# A nanobody against a YcfA family protein

Picture an isoleucine on a loop of our target, a YcfA family protein. Its oily side chain sits between a glutamine and a glutamate, so a binder arriving here meets nonpolar and charged surface side by side.

Here is the target: MPKLPAIEGDEFVKFLQKIGFEIIRTKGSHVRLKSKDGKYTTVPVHKNKILPKGLLRKIIREDLQIELNEFLRLYSDFKKGKK

And here is our starting nanobody: EVQLVESGGGLVQPGGSLRLSCAASGRLSSNRAMAWFRQAPGQEREFVAGIRLSDGSTLYADSVRGRFTNSRDNSKNTLYLQMNSLRAEDTAVYYCAAAFEYRTRTGRRGFFISYWGQGTLVTVSS

Predicted complex (target, then binder):
């Protein structure tokens, strides 16, 4: 069973932007994003703070609606700087 | 940013052929796919055909398999869709897209769209 990586909120926002999400609202620490096909998610961004693994798992499953291994593949490519 | 520009749409009789082109203005990484989607009036956009940039493998919706051929000119950053044996139900606006392909939780093909083109209209009518 693959493990979720530790991801800071701001880095996760950058990943989402890479795959086509746009920031549509920021309220306090919460960044709301929308994909080009109409998916929504909200990411808490706190300086140097890792997203709780439960929240990250929920976003992947419910907001992105992708299989975990597919998320890990896309995220790995993002971390390697692939465009 | 990458811009995608479609061309080649038009009016054609049933049984006819058209070739669509999609020119990309910038470079795309090999972990993406370039794809064609279409949208008929009153319908959601649906996947038509794609090419994975990592290995050049092609993907087709069942409704177009055997009739449409997707190809790519790497030197010109251009995606082509050859459409043969056109039918009235192929009438739609066709969009080029650059995307990240993934598997959904039910095993179906999904796409995160990075860029959409503007669309080119294909009308199949007598």
């Amino acid at each position: 069973m693959p493990k979720l990586p530790a991801i800071e909120g701001d880095e996760f926002v950058k990943f989402l932007q890479k795959i086509g999400f746009e920031i549509i609202r920021t309220k306090g620490s919460h960044v709301r994003l929308k994909s080009k096909d109409g998916k929504y998610t909200t990411v808490p961004v706190h300086k140097n703070k890792i997203l709780p693994k439960g929240l990250l798992r929920k976003i992947i499953r419910e907001d992105l609606q992708i299989e975990l291994n597919e998320f890990l593949r896309l995220y790995s490519d993002f971390k390697k700087g692939k465009k | 940013e990458v811009q995608l520009v479609e061309s080649g749409g038009g009016l054609v009789q049933p049984g006819g052929s058209l070739r669509l082109s999609c020119a990309a203005s910038g470079r795309l990484s090999s972990n993406r796919a370039m794809a064609w989607f279409r949208q008929a009036p009153g319908q959601e956009r649906e996947f038509v055909a794609g090419i994975r940039l990592s290995d050049g493998s092609t993907l087709y919706a069942d409704s177009v398999r055997g009739r449409f051929t997707n190809s790519r000119d790497n030197s010109k950053n251009t995606l082509y869709l050859q459409m043969n044996s056109l039918r009235a139900e192929d009438t739609a606006v066709y969009y080029c897209a650059a995307a990240f392909e993934y598997r959904t939780r039910t095993g179906r093909r999904g796409f995160f769209i990075s860029y959409w083109g503007q669309g080119t209209l294909v009308t199949v009518s007598s």

That isoleucine is the target's Ile66, with both chains numbered sequentially rather than by an antibody scheme. Every structure and outcome we will see is computed, with a prediction of the interface taking the place of an assay. Each mutant is built on the best nanobody so far, the incumbent, and compared with it.

## Ser29Leu, Tyr102Thr, Ile113Leu and Ser114Thr

In CDR1, Ser29 hydrogen-bonds to the target's Lys83. In CDR3, Tyr102 rests on target Ile66 and Glu70, while Ile113 and Ser114 hold target Lys36. What these mutations are predicted to do to binding is weaken it greatly. The mutant has no reliable placement, and we cannot single out a cause.

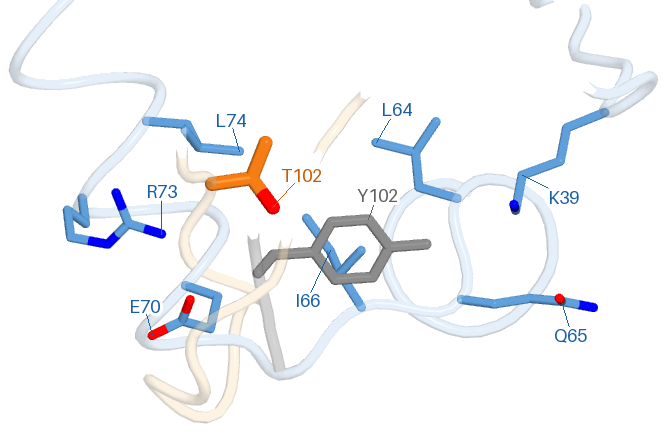
Tyr102Thr is overlaid on the earlier pose near target Ile66 and Glu70, with the old side chain gray, the new one orange and the target blue. Here and below, any dashes link polar atoms that lie close in one sampled model; the text counts only contacts that most of the models share.

## Arg103Glu

Arg103 lies against target Glu70, and its backbone hydrogen-bonds to Glu67 and Glu70. With Arg103Glu, predicted binding comes out far weaker than for the incumbent. The docking becomes uncertain, plausibly because a negative charge now faces an acidic stretch.

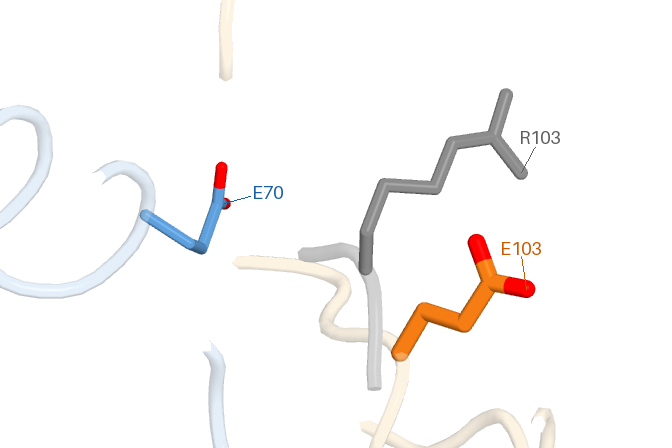
Arg103Glu is shown with target Glu70.

## Ile113Thr

Ile113 leans on target Lys36. Carrying Ile113Thr, the modelled complex appears less stable than the incumbent. No dependable pose emerges. A lysine has a nonpolar stem, which the smaller, more polar threonine may cover less well.

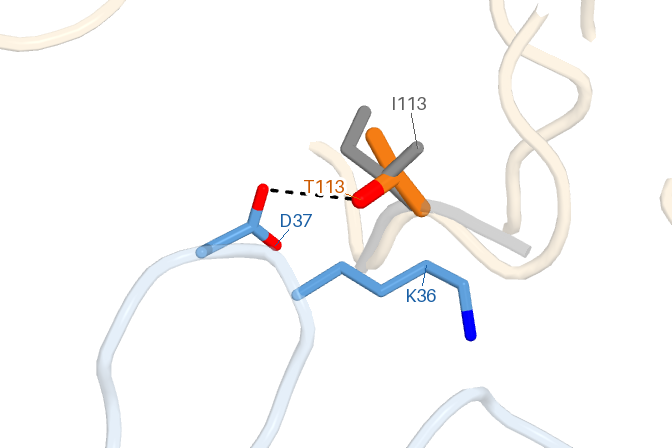
Ile113Thr is shown with target Lys36 and Asp37.

## Arg105Asp

Arg105 touches target Arg61, putting like charges close together. What Arg105Asp is predicted to do to binding is weaken it, and the pose is left in doubt. Removing the repulsion sounds attractive, but aspartate may be too short to keep the packing, and it brings an acid near target Glu67.

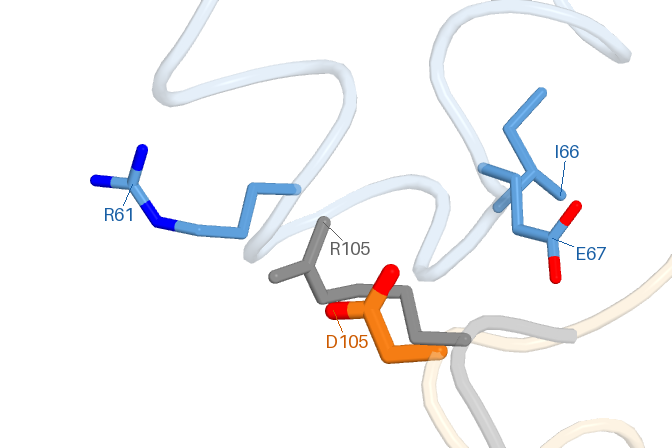
Arg105Asp is shown with target Arg61, Ile66 and Glu67.

## Ser29Tyr and Phe100Val

Ser29 holds target Lys83, and Phe100, in CDR3, covers target Ile19 and Leu74. With this pair, predicted binding comes out much weaker than for the incumbent. We have no trustworthy new contacts. Valine may fall short of the nonpolar surface the ring reaches, though the tyrosine could also be responsible.

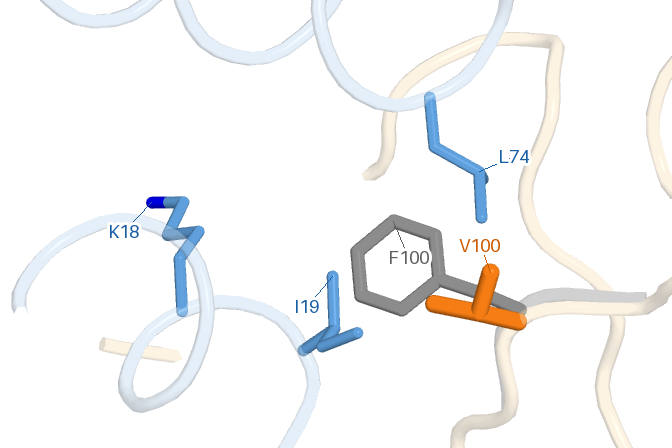
Phe100Val is shown with target Lys18, Ile19 and Leu74.

## Ser29Asn, Glu101Gln, Phe112Leu and Ser114Arg

Ser29 meets target Lys83, and the backbones of Glu101 and Ser114 bond to target Arg73 and Lys36, respectively. Phe112 nestles among the target's Ile19, Phe21, Lys39, Leu64, Ile66 and Leu74. Carrying these mutations, the modelled complex appears far less stable than the incumbent. Its arrangement is unresolved. Leucine may underfill that hydrophobic patch, and arginine may repel nearby lysines, but neither is tested alone.

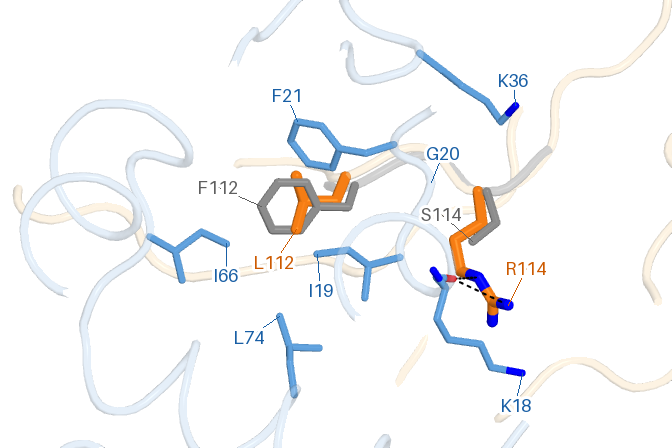
Phe112Leu and Ser114Arg are shown with target Ile19, Phe21, Lys36, Ile66 and Leu74.

## Phe112Leu and Ile113Lys

Phe112 occupies the target's hydrophobic patch, and Ile113 touches its Lys36. What this pair is predicted to do to binding is weaken it sharply. Again the nanobody cannot be placed with confidence. Losing the ring and setting lysine against lysine are both reasonable suspects.

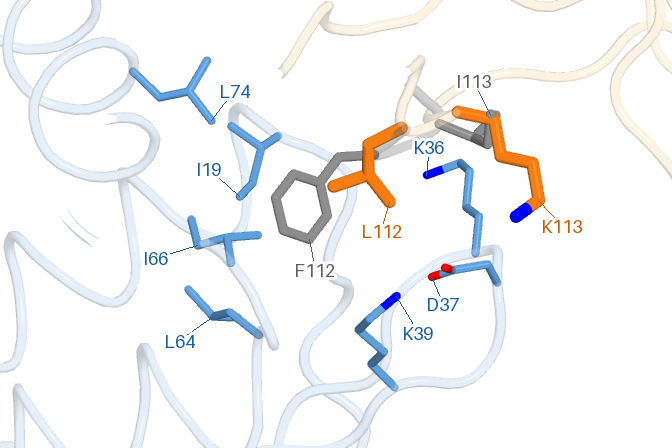
Phe112Leu and Ile113Lys are overlaid on the earlier pose near target Ile19, Lys36, Ile66 and Leu74.

## Arg103His

We return to Arg103, beside target Glu67 and Glu70. With Arg103His, predicted binding comes out weaker than for the incumbent, with no settled pose. Histidine is shorter and mostly neutral, so it probably complements these acids less well.

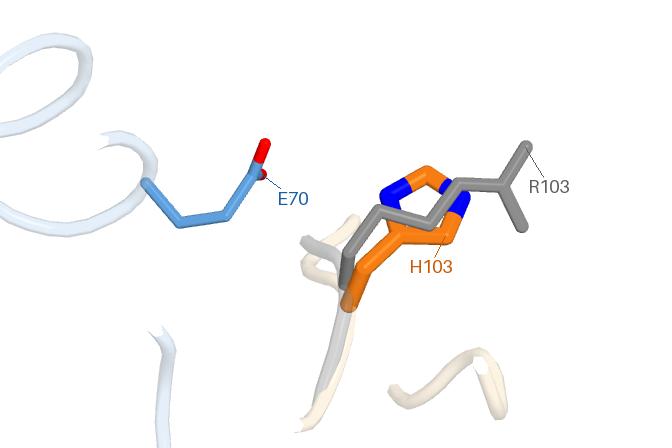
Arg103His is shown with target Glu70.

## Tyr102Lys

Tyr102 lies over target Ile66 and Glu70. Carrying Tyr102Lys, the modelled complex appears much less stable than the incumbent. The new contacts are uncertain. Although Glu70 might welcome a lysine, a long, positive side chain may sit poorly on Ile66, with target Lys39 and Arg73 nearby.

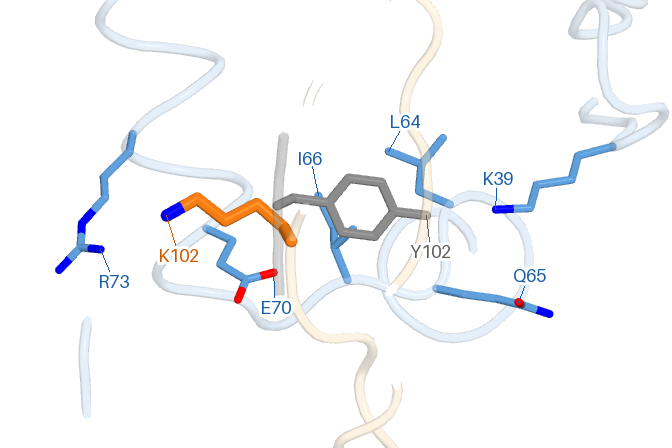
Tyr102Lys is shown with target Lys39, Ile66, Glu70 and Arg73.

## Ser30Thr, Ala33Thr, Thr104Asp and Thr106Ser

Ser30 and Ala33 in CDR1 and Thr106 in CDR3 make no lasting contact, and Thr104 only grazes target Gln65 and Glu67. What these mutations are predicted to do to binding is strengthen it, so this mutant becomes the incumbent. Asp104 brushes Gln65, and the others remain off the target. The contacts don't explain the gain; an effect on loop shape is possible.

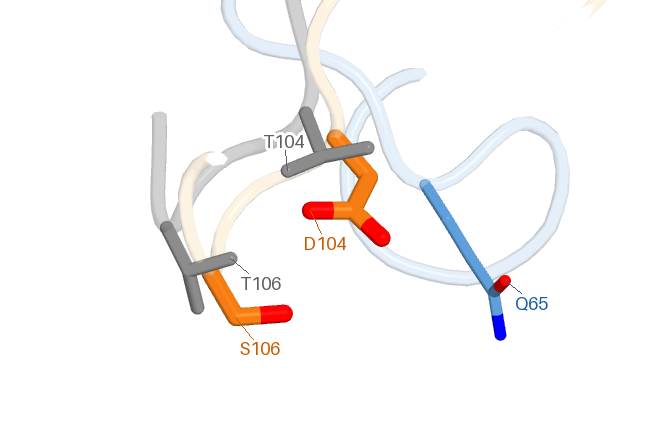
Thr104Asp and Thr106Ser are shown with target Gln65.

## Glu101Met, Tyr102Arg, Arg105His and Ser114Arg

In this incumbent, Glu101 skims target Glu70, and Tyr102 bonds to target Lys39 while resting on Ile66. Arg105 lies along target Arg61, Gln65 and Ile66, and Ser114 lightly touches the region around target Lys18 and Lys36. With these mutations, predicted binding comes out far weaker than for the incumbent. No credible pose remains. New arginines near target lysines may contribute, but the causes are entangled.

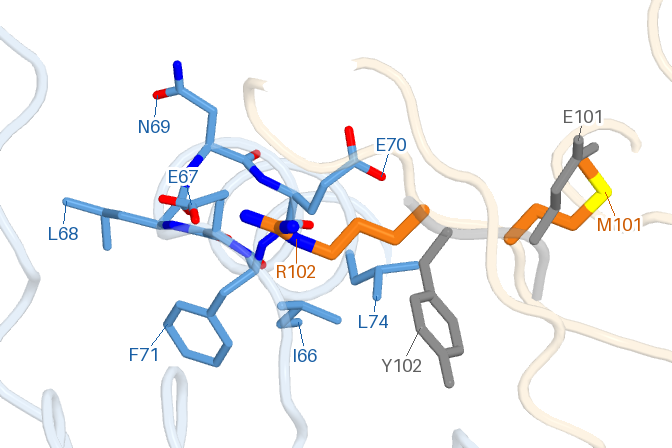
Tyr102Arg and Glu101Met are overlaid on the earlier pose near target Ile66, Glu67, Glu70 and Leu74.

## Asn31Ser and Arg32Pro

In CDR1, Asn31 hydrogen-bonds to target Asp77, while Arg32 sits near the like-charged target Lys18. Carrying this pair, the modelled complex appears more stable than the incumbent, and we keep both mutations.

Neither new residue holds the target, but look elsewhere: the nanobody's Thr30 now packs against Lys18, and its Ser114 bonds to the backbone of Lys18 and, through its own backbone, to Lys36. Relieving repulsion may let the nanobody settle closer, though proline's stiffness or the serine could matter too.

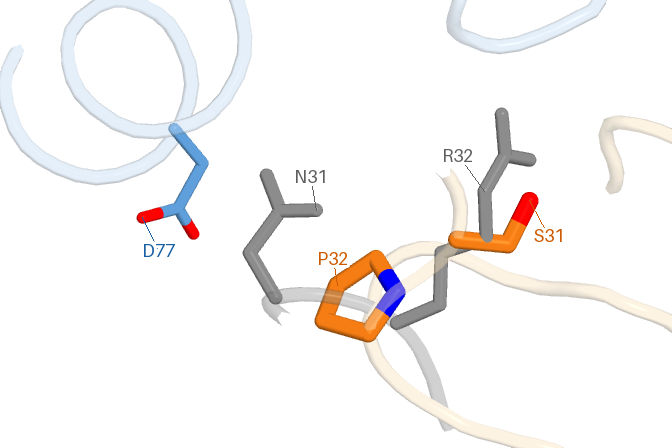
Asn31Ser and Arg32Pro are shown near target Asp77, with the old binder overlaid on the new pose.

## Ser114Ala

Ser114 offers its hydroxyl to the backbone of target Lys18, and its backbone to target Lys36. What Ser114Ala is predicted to do to binding is weaken it. Alanine keeps the Lys36 bond but loses the one to Lys18, which likely accounts for the cost in this setting.

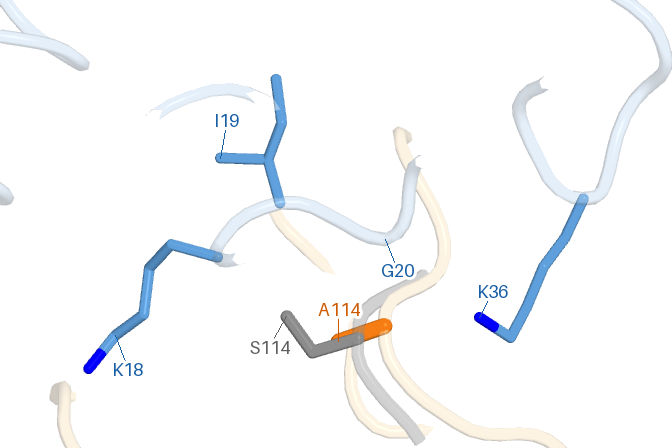
Ser114Ala is shown with target Lys18, Ile19, Gly20 and Lys36.

## Leu28Thr, Asp104Leu and Ser114Ala

Leu28, in CDR1, has no persistent contact, Asp104 grazes target Gln65, and Ser114 still bonds to target Lys18 and Lys36. With these mutations, predicted binding comes out stronger than for the incumbent, and all of them carry forward.

Thr28 stays clear, Leu104 only brushes Gln65, and Ala114 again loses the Lys18 bond. Elsewhere, Tyr102 gains packing on target Glu70 as Arg103 loses it, and Arg105 parts from target Arg61. Since the alanine alone is unfavorable, its companions presumably compensate, perhaps by shifting CDR3.

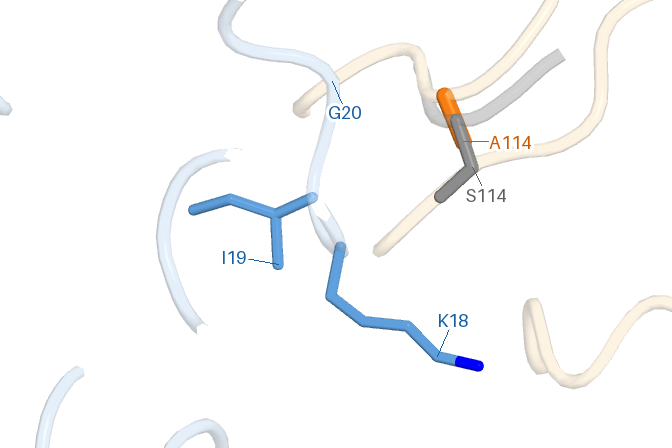
Ser114Ala is shown with target Lys18, Ile19 and Gly20.

## Phe112Ile and Ile113Trp

Phe112 contacts the target's Ile19, Phe21, Ile66 and Leu74, and Ile113 its Lys36. Carrying this pair, the modelled complex appears far less stable than the incumbent, with no convincing pose. Both replacements are hydrophobic, so shape may be the issue: too little side chain in the patch, too much beside it, or both.

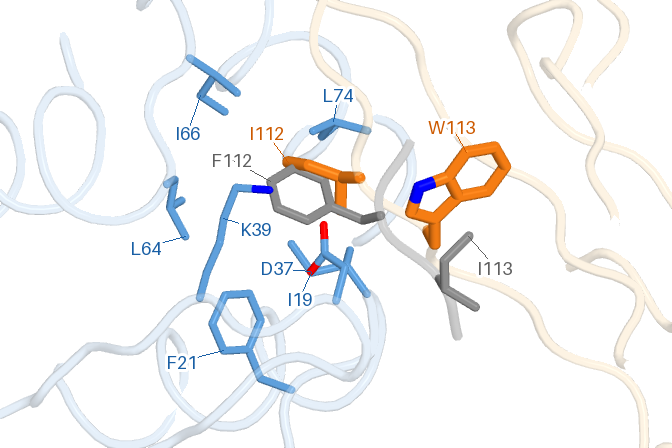
Phe112Ile and Ile113Trp are shown with target Ile19, Phe21, Lys39, Ile66 and Leu74.

## Tyr102Thr

Tyr102 now bonds to target Lys39 and packs on Ile66 and Glu70. What Tyr102Thr is predicted to do to binding is strengthen it, giving us a new incumbent.

Thr102 keeps the Ile66 contact and hydrogen-bonds to Glu70. A methyl and a hydroxyl seem well suited to this boundary between oil and charge. Arg103 trades its backbone bond to Glu70 for packing, and Arg105 returns to target Arg61. Recall that our first mutant includes this same mutation; the company it keeps, or the background, evidently matters.

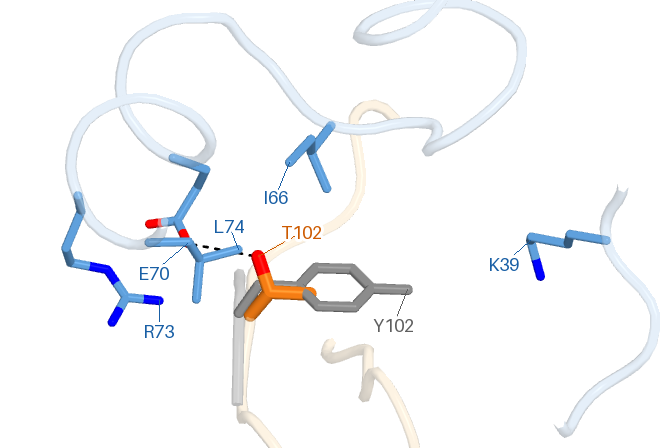
Tyr102Thr is shown with target Lys39, Ile66 and Glu70.

## Thr102Ala, Leu104Phe, Phe112Pro and Ile113Arg

Thr102 engages target Ile66 and Glu70, Leu104 skims target Leu64 through Ile66, Phe112 fills the hydrophobic patch, and Ile113 meets target Lys36. With these mutations, predicted binding comes out much weaker than for the incumbent. The placement is unreliable. A lost hydroxyl, a lost ring and a positive charge beside Lys36 could each contribute.

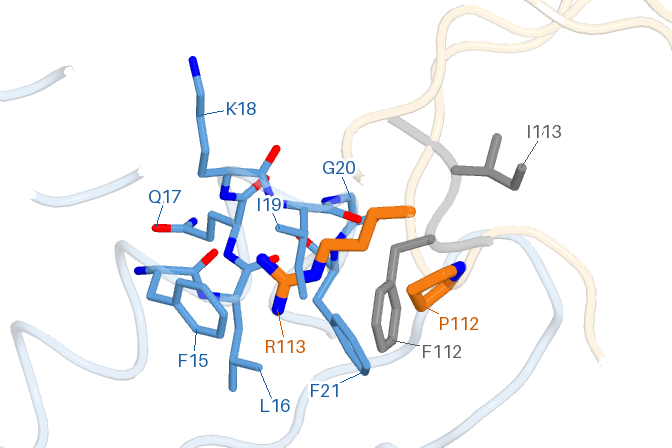
Phe112Pro and Ile113Arg are overlaid on the earlier pose near target Lys18, Ile19 and Phe21.

## Arg103His

Here Arg103 packs against target Glu70 without its earlier backbone bonds. Carrying Arg103His, the modelled complex appears far less stable than the incumbent, and its pose is doubtful. As before, arginine's reach and charge probably suit the glutamate better.

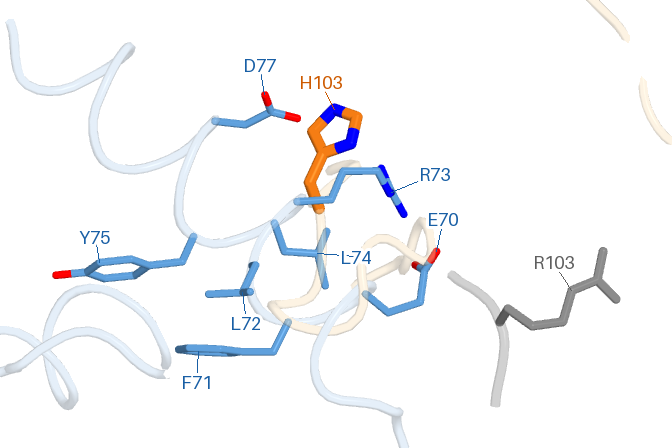
Arg103His is overlaid on the earlier pose near target Glu70, Arg73 and Leu74.

## What this target wants

Our best design is the incumbent that gains Tyr102Thr alone. It also carries Leu28Thr, Ser30Thr, Asn31Ser, Arg32Pro, Ala33Thr, Thr104Leu, Thr106Ser and Ser114Ala relative to the start. Its modelled interface is confident, and its predicted binding is far stronger.

Here is its sequence: EVQLVESGGGLVQPGGSLRLSCAASGRTSTSPTMAWFRQAPGQEREFVAGIRLSDGSTLYADSVRGRFTNSRDNSKNTLYLQMNSLRAEDTAVYYCAAAFETRLRSGRRGFFIAYWGQGTLVTVSS

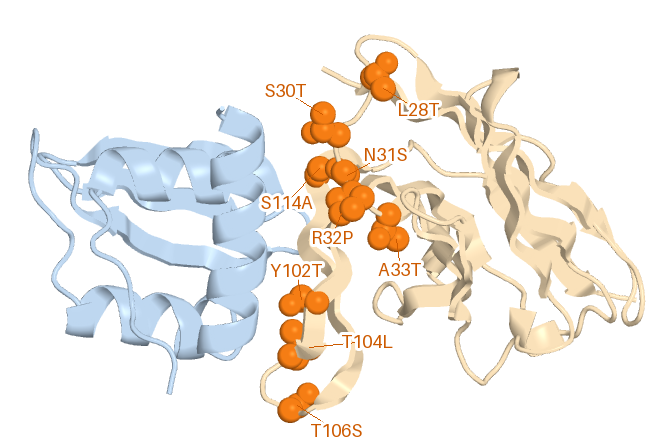
The final complex shows the target in pale blue, the nanobody in pale orange and the side chains that differ from the start as orange spheres.

The predictions favor an aromatic core supplied by CDR3, with Phe112 on the target's Ile19, Phe21, Leu64, Ile66 and Leu74, and Phe100 on its Lys18, Ile19 and Leu74. Every mutant replacing either ring fares much worse, though always with other mutations present.

Along the acidic edge, they favor a small hydroxyl-bearing residue at nanobody position 102 and arginines at 103 and 105. Thr102 and Arg103 engage target Glu70, while Arg105 forms a salt bridge with target Glu67 and a backbone bond with Gln65, despite the nearby Arg61. The backbone of Glu101 holds target Arg73.

Around target Lys36, they favor nonpolar packing from Ile113, joined by a backbone bond from Ala114 and contact from framework Trp116. Near target Lys18, they favor an uncharged stretch of CDR1, with Thr30 supplying a hydrogen bond.

The changes the predictions discourage are shrinking the aromatic core, putting acids at 103 or 105 or histidine at 103, and making 113 more polar. Positive charge at 32, 102, 113 or 114, near the target's lysines, also looks best avoided, although only position 102 is tested in isolation.